The starting design was a helical minibinder of 94 residues, modeled against the thiamine biosynthesis protein ThiS from Cyanophyceae. Its third and fourth helices lay across the target's strands and adjoining loops.

Target sequence: MSQSPPSPAGAPSPTPAAPEQASLTAPLAVTLGVTLTVNGKDVTCQAETSLPQFLEQQGMNPKLVAVEYNGQILHRQHWETTQIGPGDNLEVVTIVGGG

Starting sequence: QYHFKNYSDVIREVERLSNNPKKLFDLAEYFLENYVDEKNTIRKMMKEAILYRIKRFKELKREGASEKAQRKVFRRIVLLMVALLESMEEEALQ

Structure prediction before any mutation:
Amino acid sequence: MSQSPPSPAGAPSPTPAAPEQASLTAPLAVTLGVTLTVNGKDVTCQAETSLPQFLEQQGMNPKLVAVEYNGQILHRQHWETTQIGPGDNLEVVTIVGGG
Amino acid sequence: QYHFKNYSDVIREVERLSNNPKKLFDLAEYFLENYVDEKNTIRKMMKEAILYRIKRFKELKREGASEKAQRKVFRRIVLLMVALLESMEEEALQ
């Protein structure tokens, strides 16, 4: 199953799956998406949301912001193909608010 | 003196200097002064935002702010420089 040597000093190979909280029969809205950190605050978006879509959903103009994705500069050529995942950390810097 | 052949070269240099505030600021100030057309309102706003944060970094350093606080402002300067250069590169390719 795991491709790394199961190390006896190693962590347990499988992370226990999060309990599948009963099938989600509630409306399939944004609350069923992924949660990430943006500028230190938890934010939820739909799974498979691209970064430009996410920025616009947050009320940001993508032409006026810069993004650090999980501690690294995210170059614009990669924005369209970057999908927001659970636990991601974004730092978004706008050029409009100098404060 | 800097001689830039394309925006990608400048971006690489900004990233290479991402741990050297003095050299990064020298490059940034040189680029902003010589390559940003202030008739373009968005470019002017980006230039001013970067210069403001360079000023803030220098103030924080003079005031003895923590290295963590200084590094945070410095990272934002780097981010904004890359964003500006990428926007200019994209515009030049159209």
């Amino acid at each position: 199953m795991s491709q790394s040597p199961p190390s006896p000093a190693g962590a347990p190979s499988p992370t226990p799956a999060a309990p599948e909280q009963a099938s989600l029969t509630a409306p399939l809205a944004v609350t069923l998406g992924v949660t990430l950190t943006v500028n230190g605050k938890d934010v939820t978006c739909q799974a498979e949301t691209s970064l430009p879509q996410f920025l616009e959903q947050q009320g940001m103009n993508p032409k006026l912001v810069a993004v650090e994705y999980n501690g690294q500069i995210l170059h614009r050529q990669h924005w369209e193909t970057t999908q927001i995942g659970p636990g991601d950390n974004l730092e978004v810097v706008t050029i409009v608010g100098g404060g | 003196q800097y001689h830039f052949k394309n925006y990608s070269d400048v971006i690489r240099e900004v990233e290479r200097l991402s741990n050297n505030p003095k050299k990064l600021f020298d490059l940034a100030e040189y680029f902003l002064e010589n390559y940003v057309d202030e008739k373009n309102t968005i470019r002017k706003m980006m230039k001013e935002a970067i210069l403001y944060r360079i000023k803030r970094f220098k103030e924080l350093k003079r005031e003895g702010a923590s290295e963590k606080a200084q590094r945070k402002v410095f990272r934002r300067i780097v981010l904004l420089m890359v964003a500006l250069l990428e926007s200019m590169e994209e515009e030049a390719l159209q």

From binder helix 3, Ile42 rested on target Leu64, Met45 on Val96, and Met46 and Ala49 on Ile95. Helix 4 placed Leu79, Leu80, Val82 and Ala83 against a target surface formed by Ala66, Glu68, Ile73 and Val93. Binder Arg75 and Arg76 formed salt bridges with target Glu68 and Glu91, respectively, while binder Glu15 and Glu86 hydrogen-bonded to target His75.

All structures and effects on binding were computed, and none was tested experimentally. Each variant was made from the best design then available, called the template.

## Position 62

Replacing arginine 62 with lysine had no appreciable effect on predicted binding. Neither side chain made a lasting contact with the target from this part of helix 3, and the positive charge was conserved. The starting design remained the template.

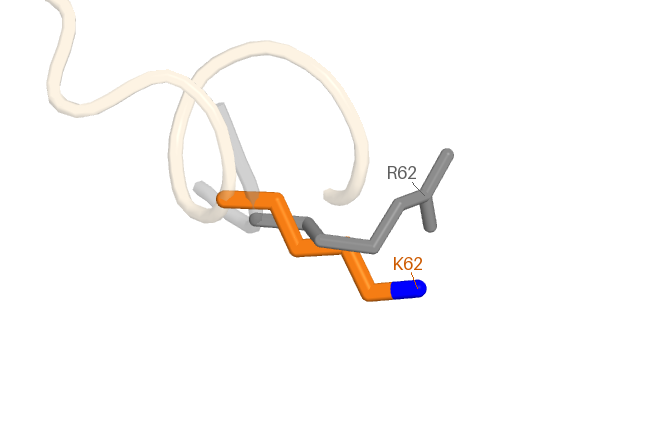
Arginine 62 to lysine, with the old side chain gray and the new one orange; target residues, blue in close-ups, are too distant to appear here. Each close-up shows one of several predicted models, with close polar atoms joined by dashes; only those that persist from model to model count as bonds in the text.

## Positions 78 and 82

Changing valine 78 to leucine and valine 82 to serine weakened predicted affinity. In the template, Val82 lay against target Ile73, which Val78 only grazed. The variant could not be placed reliably on the target, so its contacts were unknown, although a small polar serine would be an unlikely partner for isoleucine. The pair was discarded.

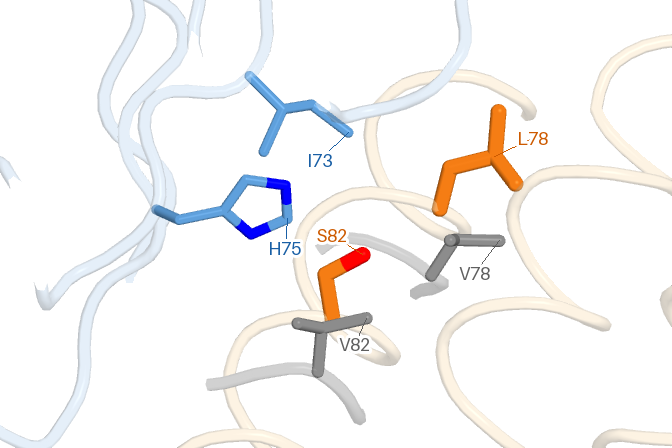
Valine 78 to leucine and valine 82 to serine, beside target Ile73 and His75.

## Position 78

According to the model, valine 78 to leucine alone likely had no effect on binding, and it was not retained. This pointed to Ser82 as the likelier cause of the preceding loss, perhaps through poorer nonpolar contact with target Ile73. The inference was tentative, since this variant's placement was also uncertain.

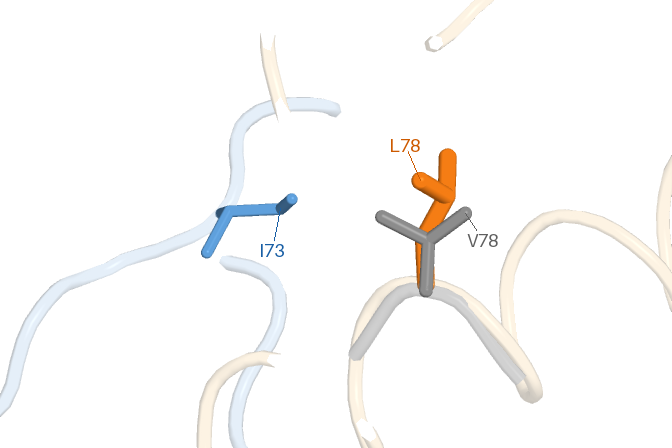
Valine 78 to leucine, beside target Ile73.

## Positions 11 and 79

Relative to the template, isoleucine 11 to methionine with leucine 79 to phenylalanine seemed to disfavor complex formation in the model. Binder Ile11 had only brushed target His75, whereas Leu79 sat against target Glu68 and Ile73. An aromatic ring may have been too bulky there, but no dependable arrangement emerged and neither replacement was examined alone. Both were dropped.

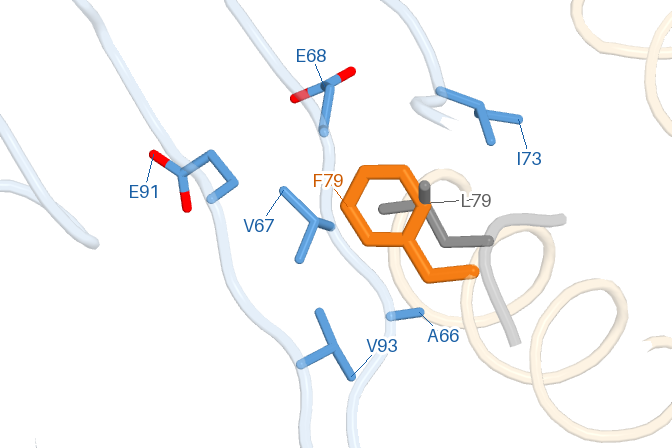
Leucine 79 to phenylalanine, among target Ala66, Val67, Glu68, Ile73, Glu91 and Val93.

## Position 46

Applied to this binder, methionine 46 to phenylalanine was predicted to be highly beneficial for binding. Both side chains lay against target Ile95, and binder Met45 now joined in covering that residue. A broad, rigid ring probably shielded the hydrophobic isoleucine more effectively than flexible methionine, while giving up less freedom on binding. This variant became the template.

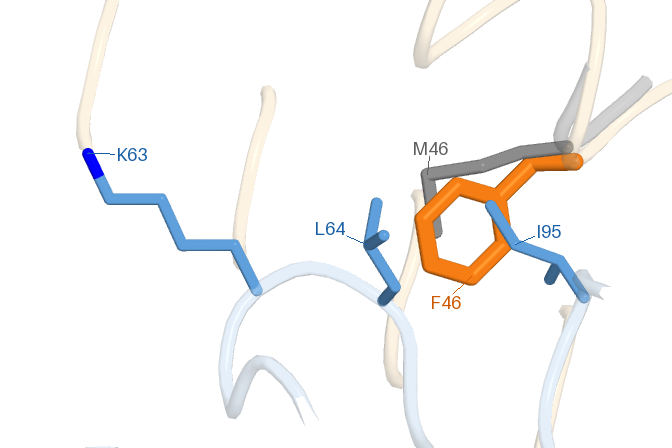
Methionine 46 to phenylalanine, near target Lys63, Leu64 and Ile95.

## Positions 53 and 86

The variant carrying arginine 53 to lysine and glutamate 86 to alanine was predicted to be a much weaker binder than its template. Binder Arg53 had hydrogen-bonded to the backbone of target Gly99, whereas lysine only skimmed that region. Binder Glu86 had rested against target His75 and Arg76, hydrogen-bonding to the histidine and to the arginine's backbone, and alanine maintained none of this. Either loss could have contributed, and the pair was rejected.

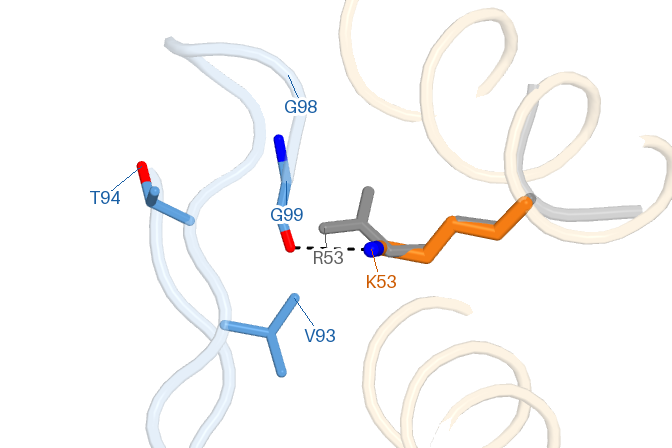
Arginine 53 to lysine, near target Val93, Thr94, Gly98 and Gly99.

## Position 45

Changing methionine 45 to phenylalanine weakened modeled binding. The ring kept methionine's contact with target Ile95 and also reached Val96, so the contacts did not explain the decline. The benefit of an aromatic residue at binder position 46 did not extend to its neighbor, and Met45 was kept.

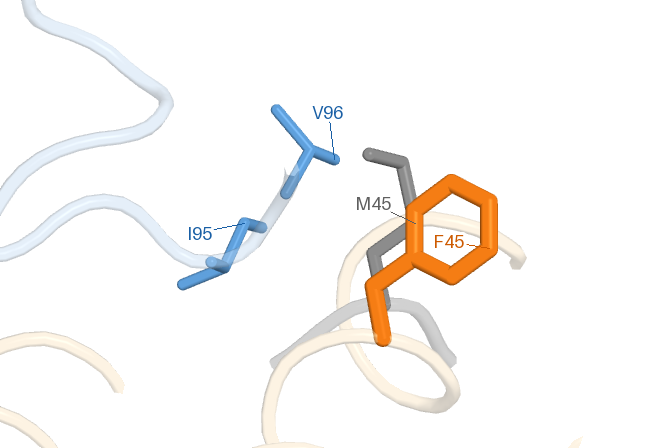
Methionine 45 to phenylalanine, beside target Ile95 and Val96.

## Positions 55 and 87

Together, lysine 55 to arginine and serine 87 to isoleucine improved predicted affinity. Neither original residue had engaged the target consistently, and Arg55 did not either. Ile87, however, settled against target Arg76, whose long side chain offers nonpolar surface as well as charge. This made Ile87 the more plausible contributor, although its effect was not isolated. Both replacements entered the template.

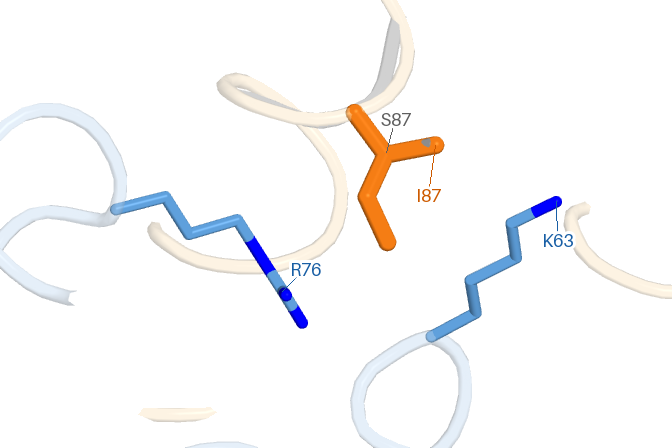
Serine 87 to isoleucine, near target Lys63 and Arg76.

## Positions 45 and 80

The model indicated that methionine 45 to leucine with leucine 80 to lysine likely diminished binding sharply. Leu45 made only glancing contact with target Ile95 and Val96. Lys80 exchanged leucine's contact with target Val93 for one with Ile95 and hydrogen-bonded to the backbone of target Thr94, Ile95 and Gly99. Binder Arg53 also gained a bond to the backbone of target Gly98. These bonds may not have repaid the lost packing and the cost of removing a charge from water. Neither replacement was kept.

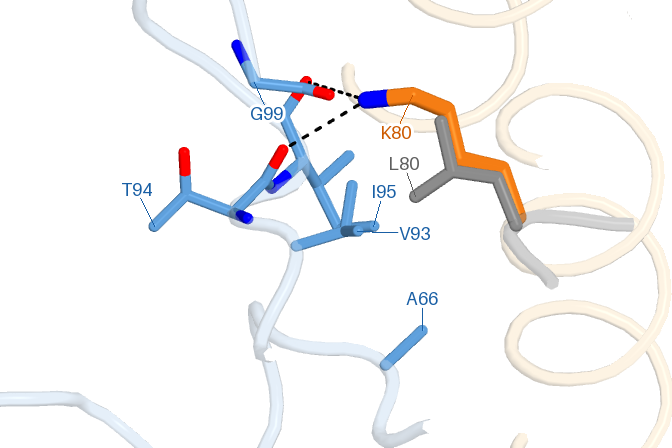
Leucine 80 to lysine, among target Ala66, Val93, Thr94, Ile95 and Gly99.

## Position 53

Compared with the template, arginine 53 to tyrosine appeared to disfavor the modeled complex. In this template the arginine only brushed target Val93 and Thr94, and tyrosine held no persistent contact. So small a difference explained little, although arginine's reach toward the target's terminal glycines, seen in earlier models, may have mattered. Arg53 stayed.

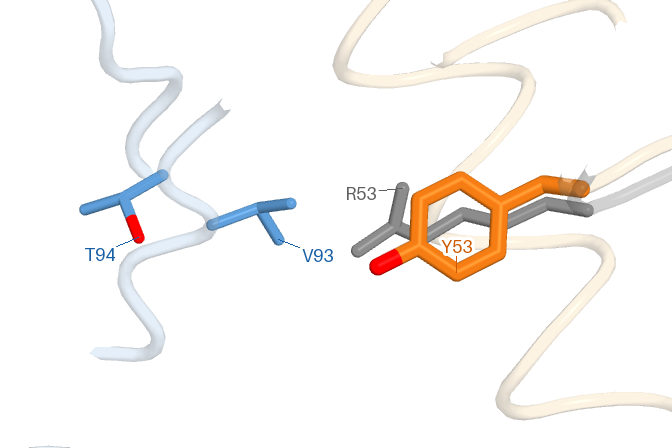
Arginine 53 to tyrosine, near target Val93 and Thr94.

## Positions 80 and 86

Leucine 80 to phenylalanine combined with glutamate 86 to arginine was predicted to be detrimental to binding. Phe80 reached beyond target Val93 to Ala66, Thr94 and Ile95, but binder Ala83 lost target Ala66, and binder Met45 shifted from target Ile95 to Leu64. Arg86 kept the bond to target His75 and reached Gln77, yet lost the bond to the target Arg76 backbone. Crowding by the ring and repulsion between the arginines were both possible causes. The template was unchanged.

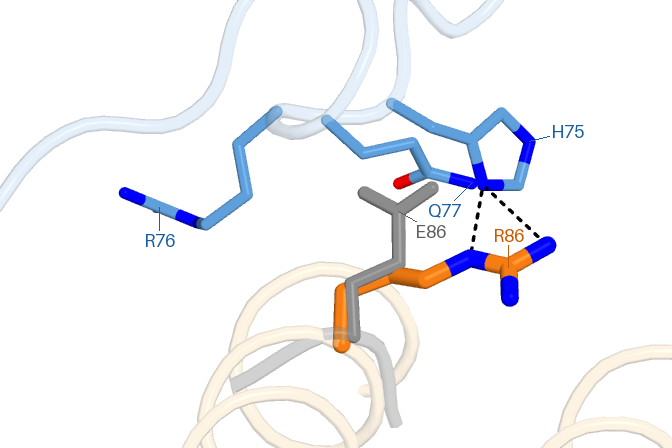
Glutamate 86 to arginine, beside target His75, Arg76 and Gln77.

## Position 75

The arginine 75 to isoleucine variant was computed to be a weaker binder than the template. Arginine had formed a salt bridge with target Glu68 and a hydrogen bond to the backbone of target Gly71. Isoleucine, short and nonpolar, could supply neither and scarcely reached Glu68, which probably accounted for the loss. Arg75 was retained.

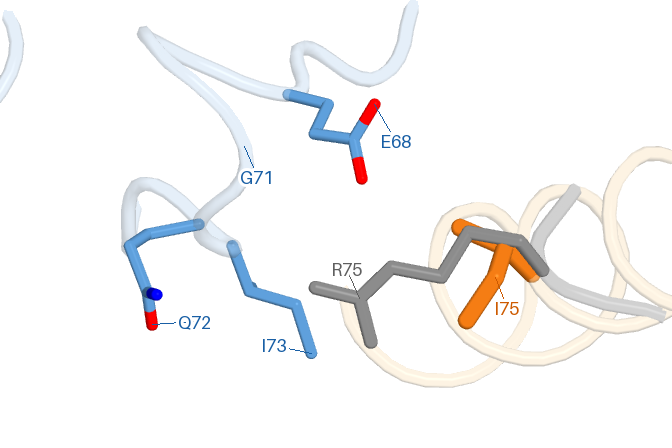
Arginine 75 to isoleucine, near target Glu68, Gly71, Gln72 and Ile73.

## Position 79

Changing leucine 79 to isoleucine weakened predicted binding. The new residue still met target Glu68 and Ile73 and added Ala66 and Val67, so lost contacts were not the explanation. Isoleucine branches closer to the backbone, which may have suited the helix or the local fit less well. The template kept Leu79.

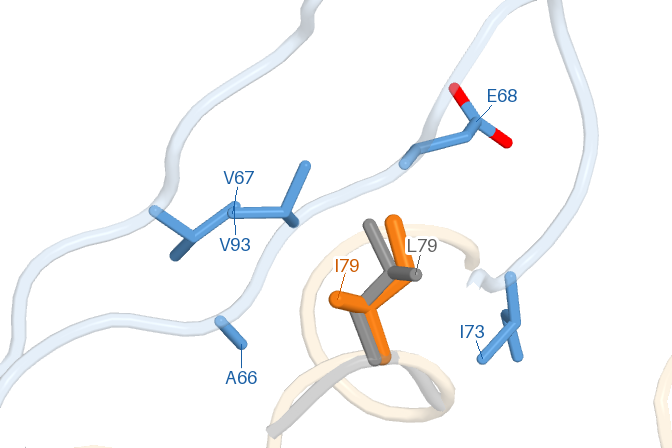
Leucine 79 to isoleucine, among target Ala66, Val67, Glu68, Ile73 and Val93.

## Position 72

The replacement of lysine 72 by arginine left computed affinity essentially as it was. Lysine had no stable target partner, whereas arginine formed a salt bridge with target Glu91. That glutamate was already paired with binder Arg76, so a further partner may have added little. The replacement was not carried forward.

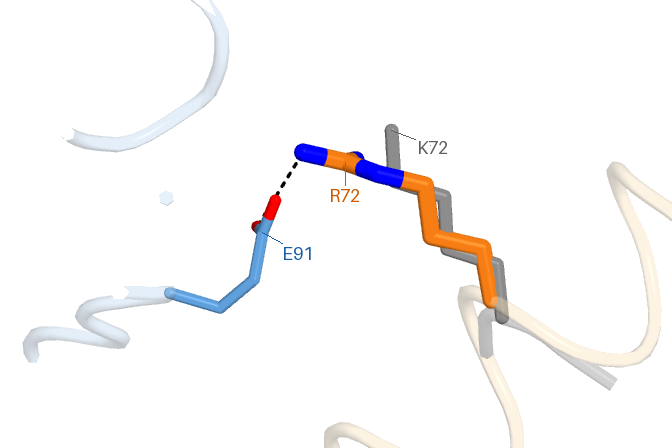
Lysine 72 to arginine, beside target Glu91.

## Position 90

Judging from the model, glutamate 90 to glutamine likely had no effect on binding. Neither residue engaged the target consistently from this site near the end of helix 4, which fitted the apparent indifference to its charge. Glu90 remained.

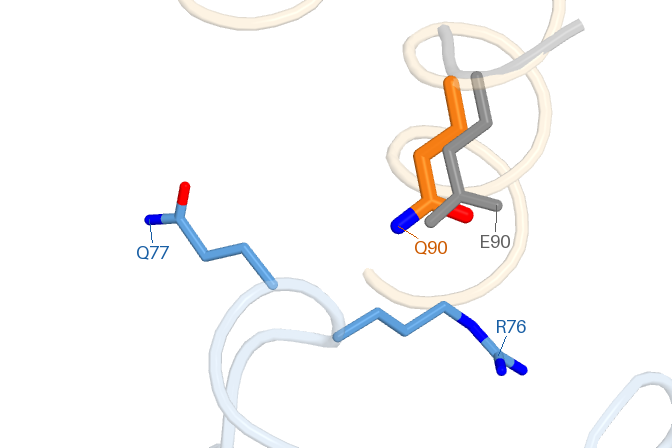
Glutamate 90 to glutamine, shown with target Arg76 and Gln77.

## Position 86

Relative to the template, glutamate 86 to aspartate seemed to favor complex formation in the model. Aspartate preserved the packing against target His75 and Arg76, along with the hydrogen bonds to the former and to the backbone of the latter. Elsewhere, binder Ile42 gained contact with target Lys63. The shorter acid may have made the same interactions with less flexibility, or let the binder seat differently. Asp86 entered the template.

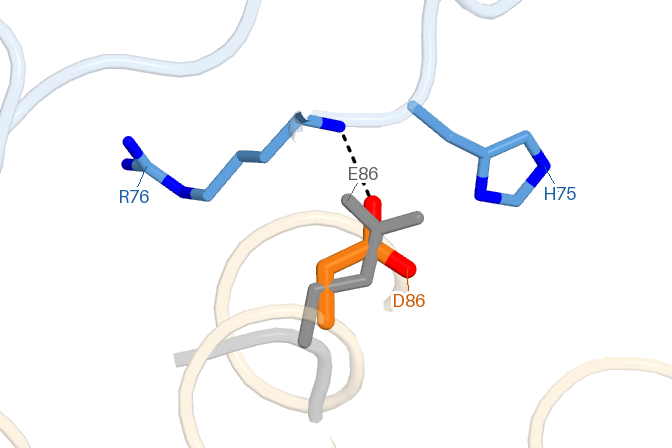
Glutamate 86 to aspartate, beside target His75 and Arg76.

## Position 46 revisited

In this binder, phenylalanine 46 to isoleucine was predicted to be severely detrimental to binding. Where the ring had rested on target Ile95, isoleucine only grazed Lys63, Leu64 and Ile95. Taken with the earlier methionine, this suggested that hydrophobicity alone was insufficient and that the site rewarded the reach and breadth of a ring. Phe46 was retained.

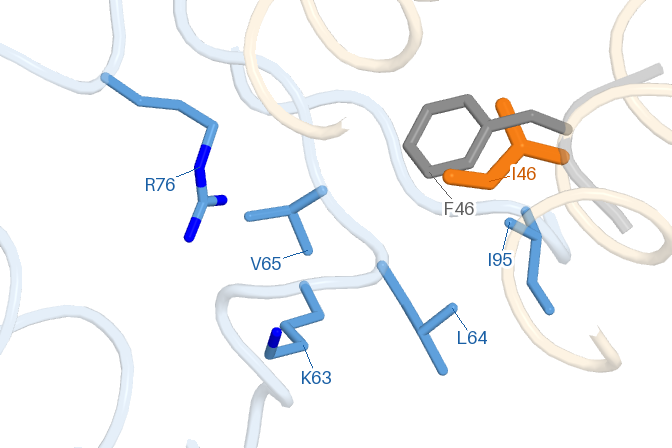
Phenylalanine 46 to isoleucine, near target Lys63, Leu64, Val65, Arg76 and Ile95.

## Position 86 revisited

Built from the same template, the aspartate 86 to leucine variant was a far weaker binder in the predictions. Leucine still lay against target His75 and Arg76 but made no hydrogen bonds, and binder Ile42 lost target Leu64. Because leucine and aspartate branch alike, the result implied that the carboxylate mattered more than simple occupancy. Asp86 stayed.

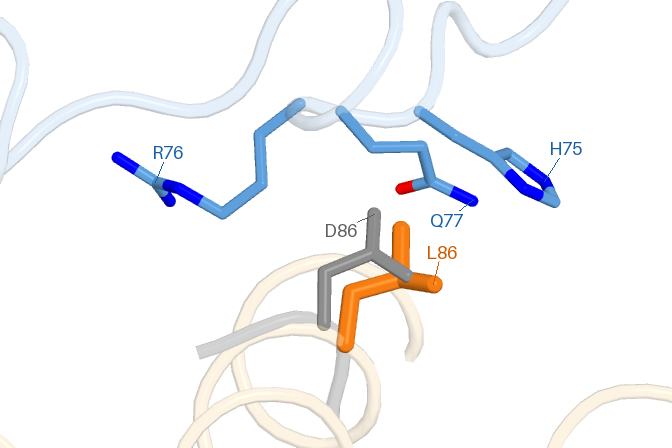
Aspartate 86 to leucine, beside target His75, Arg76 and Gln77.

## Positions 82 and 86

Valine 82 to alanine together with aspartate 86 to valine greatly weakened predicted binding. Ala82 still met target Ile73, and Val86 touched target His75 and Arg76 without hydrogen-bonding to them. The resemblance to the Leu86 variant suggested that the missing carboxylate was again costly, though the smaller residue at position 82 may have contributed. Neither replacement was adopted.

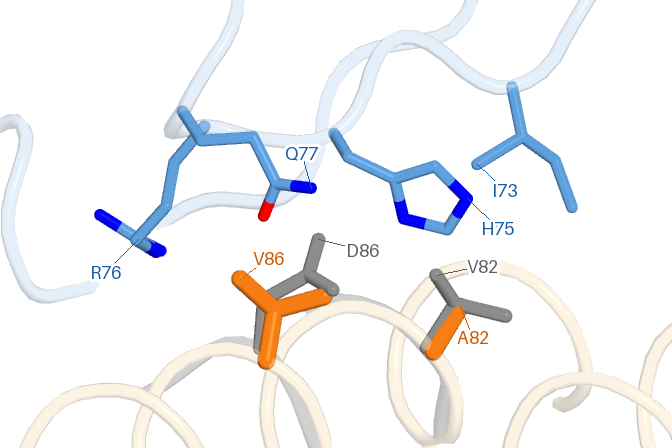
Valine 82 to alanine and aspartate 86 to valine, near target Ile73, His75, Arg76 and Gln77.

## The resulting design

The best design was the template established by glutamate 86 to aspartate, which also carried methionine 46 to phenylalanine, lysine 55 to arginine and serine 87 to isoleucine. It was predicted to bind far better than the starting design, and its interface was modeled with confidence.

Final sequence: QYHFKNYSDVIREVERLSNNPKKLFDLAEYFLENYVDEKNTIRKMFKEAILYRIRRFKELKREGASEKAQRKVFRRIVLLMVALLDIMEEEALQ

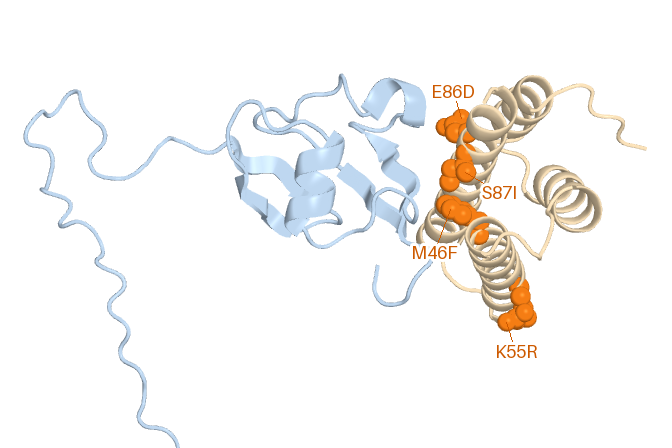
The final complex, with the target pale blue, the binder pale orange and the side chains that differ from the start shown as orange spheres.

The predictions favored a closely fitted hydrophobic center flanked by polar anchors. On binder helix 3, this meant phenylalanine at position 46 against target Ile95, accompanied by Met45 and Ala49, with Ile42 on target Lys63 and Leu64. On helix 4, Leu79, Leu80, Val82 and Ala83 covered the surface around target Ala66, Ile73 and Val93. Binder Arg75 and Arg76 paired with target Glu68 and Glu91 at one edge. At the other, target His75 and Arg76 were best served by a short, hydrogen-bonding acid at position 86, probably helped by a nonpolar residue at 87.

The predictions disfavored nonpolar residues at binder positions 75 and 86, isoleucine at 46 or 79, phenylalanine at 45 and tyrosine at 53. Less certainly, because the evidence came from paired replacements, they argued against lysine or phenylalanine at 80, phenylalanine at 79, smaller residues at 82 and a positive charge at 86. Additional contacts alone did not ensure better predicted binding, which depended more on each side chain matching the shape and polarity of the target surface beneath it.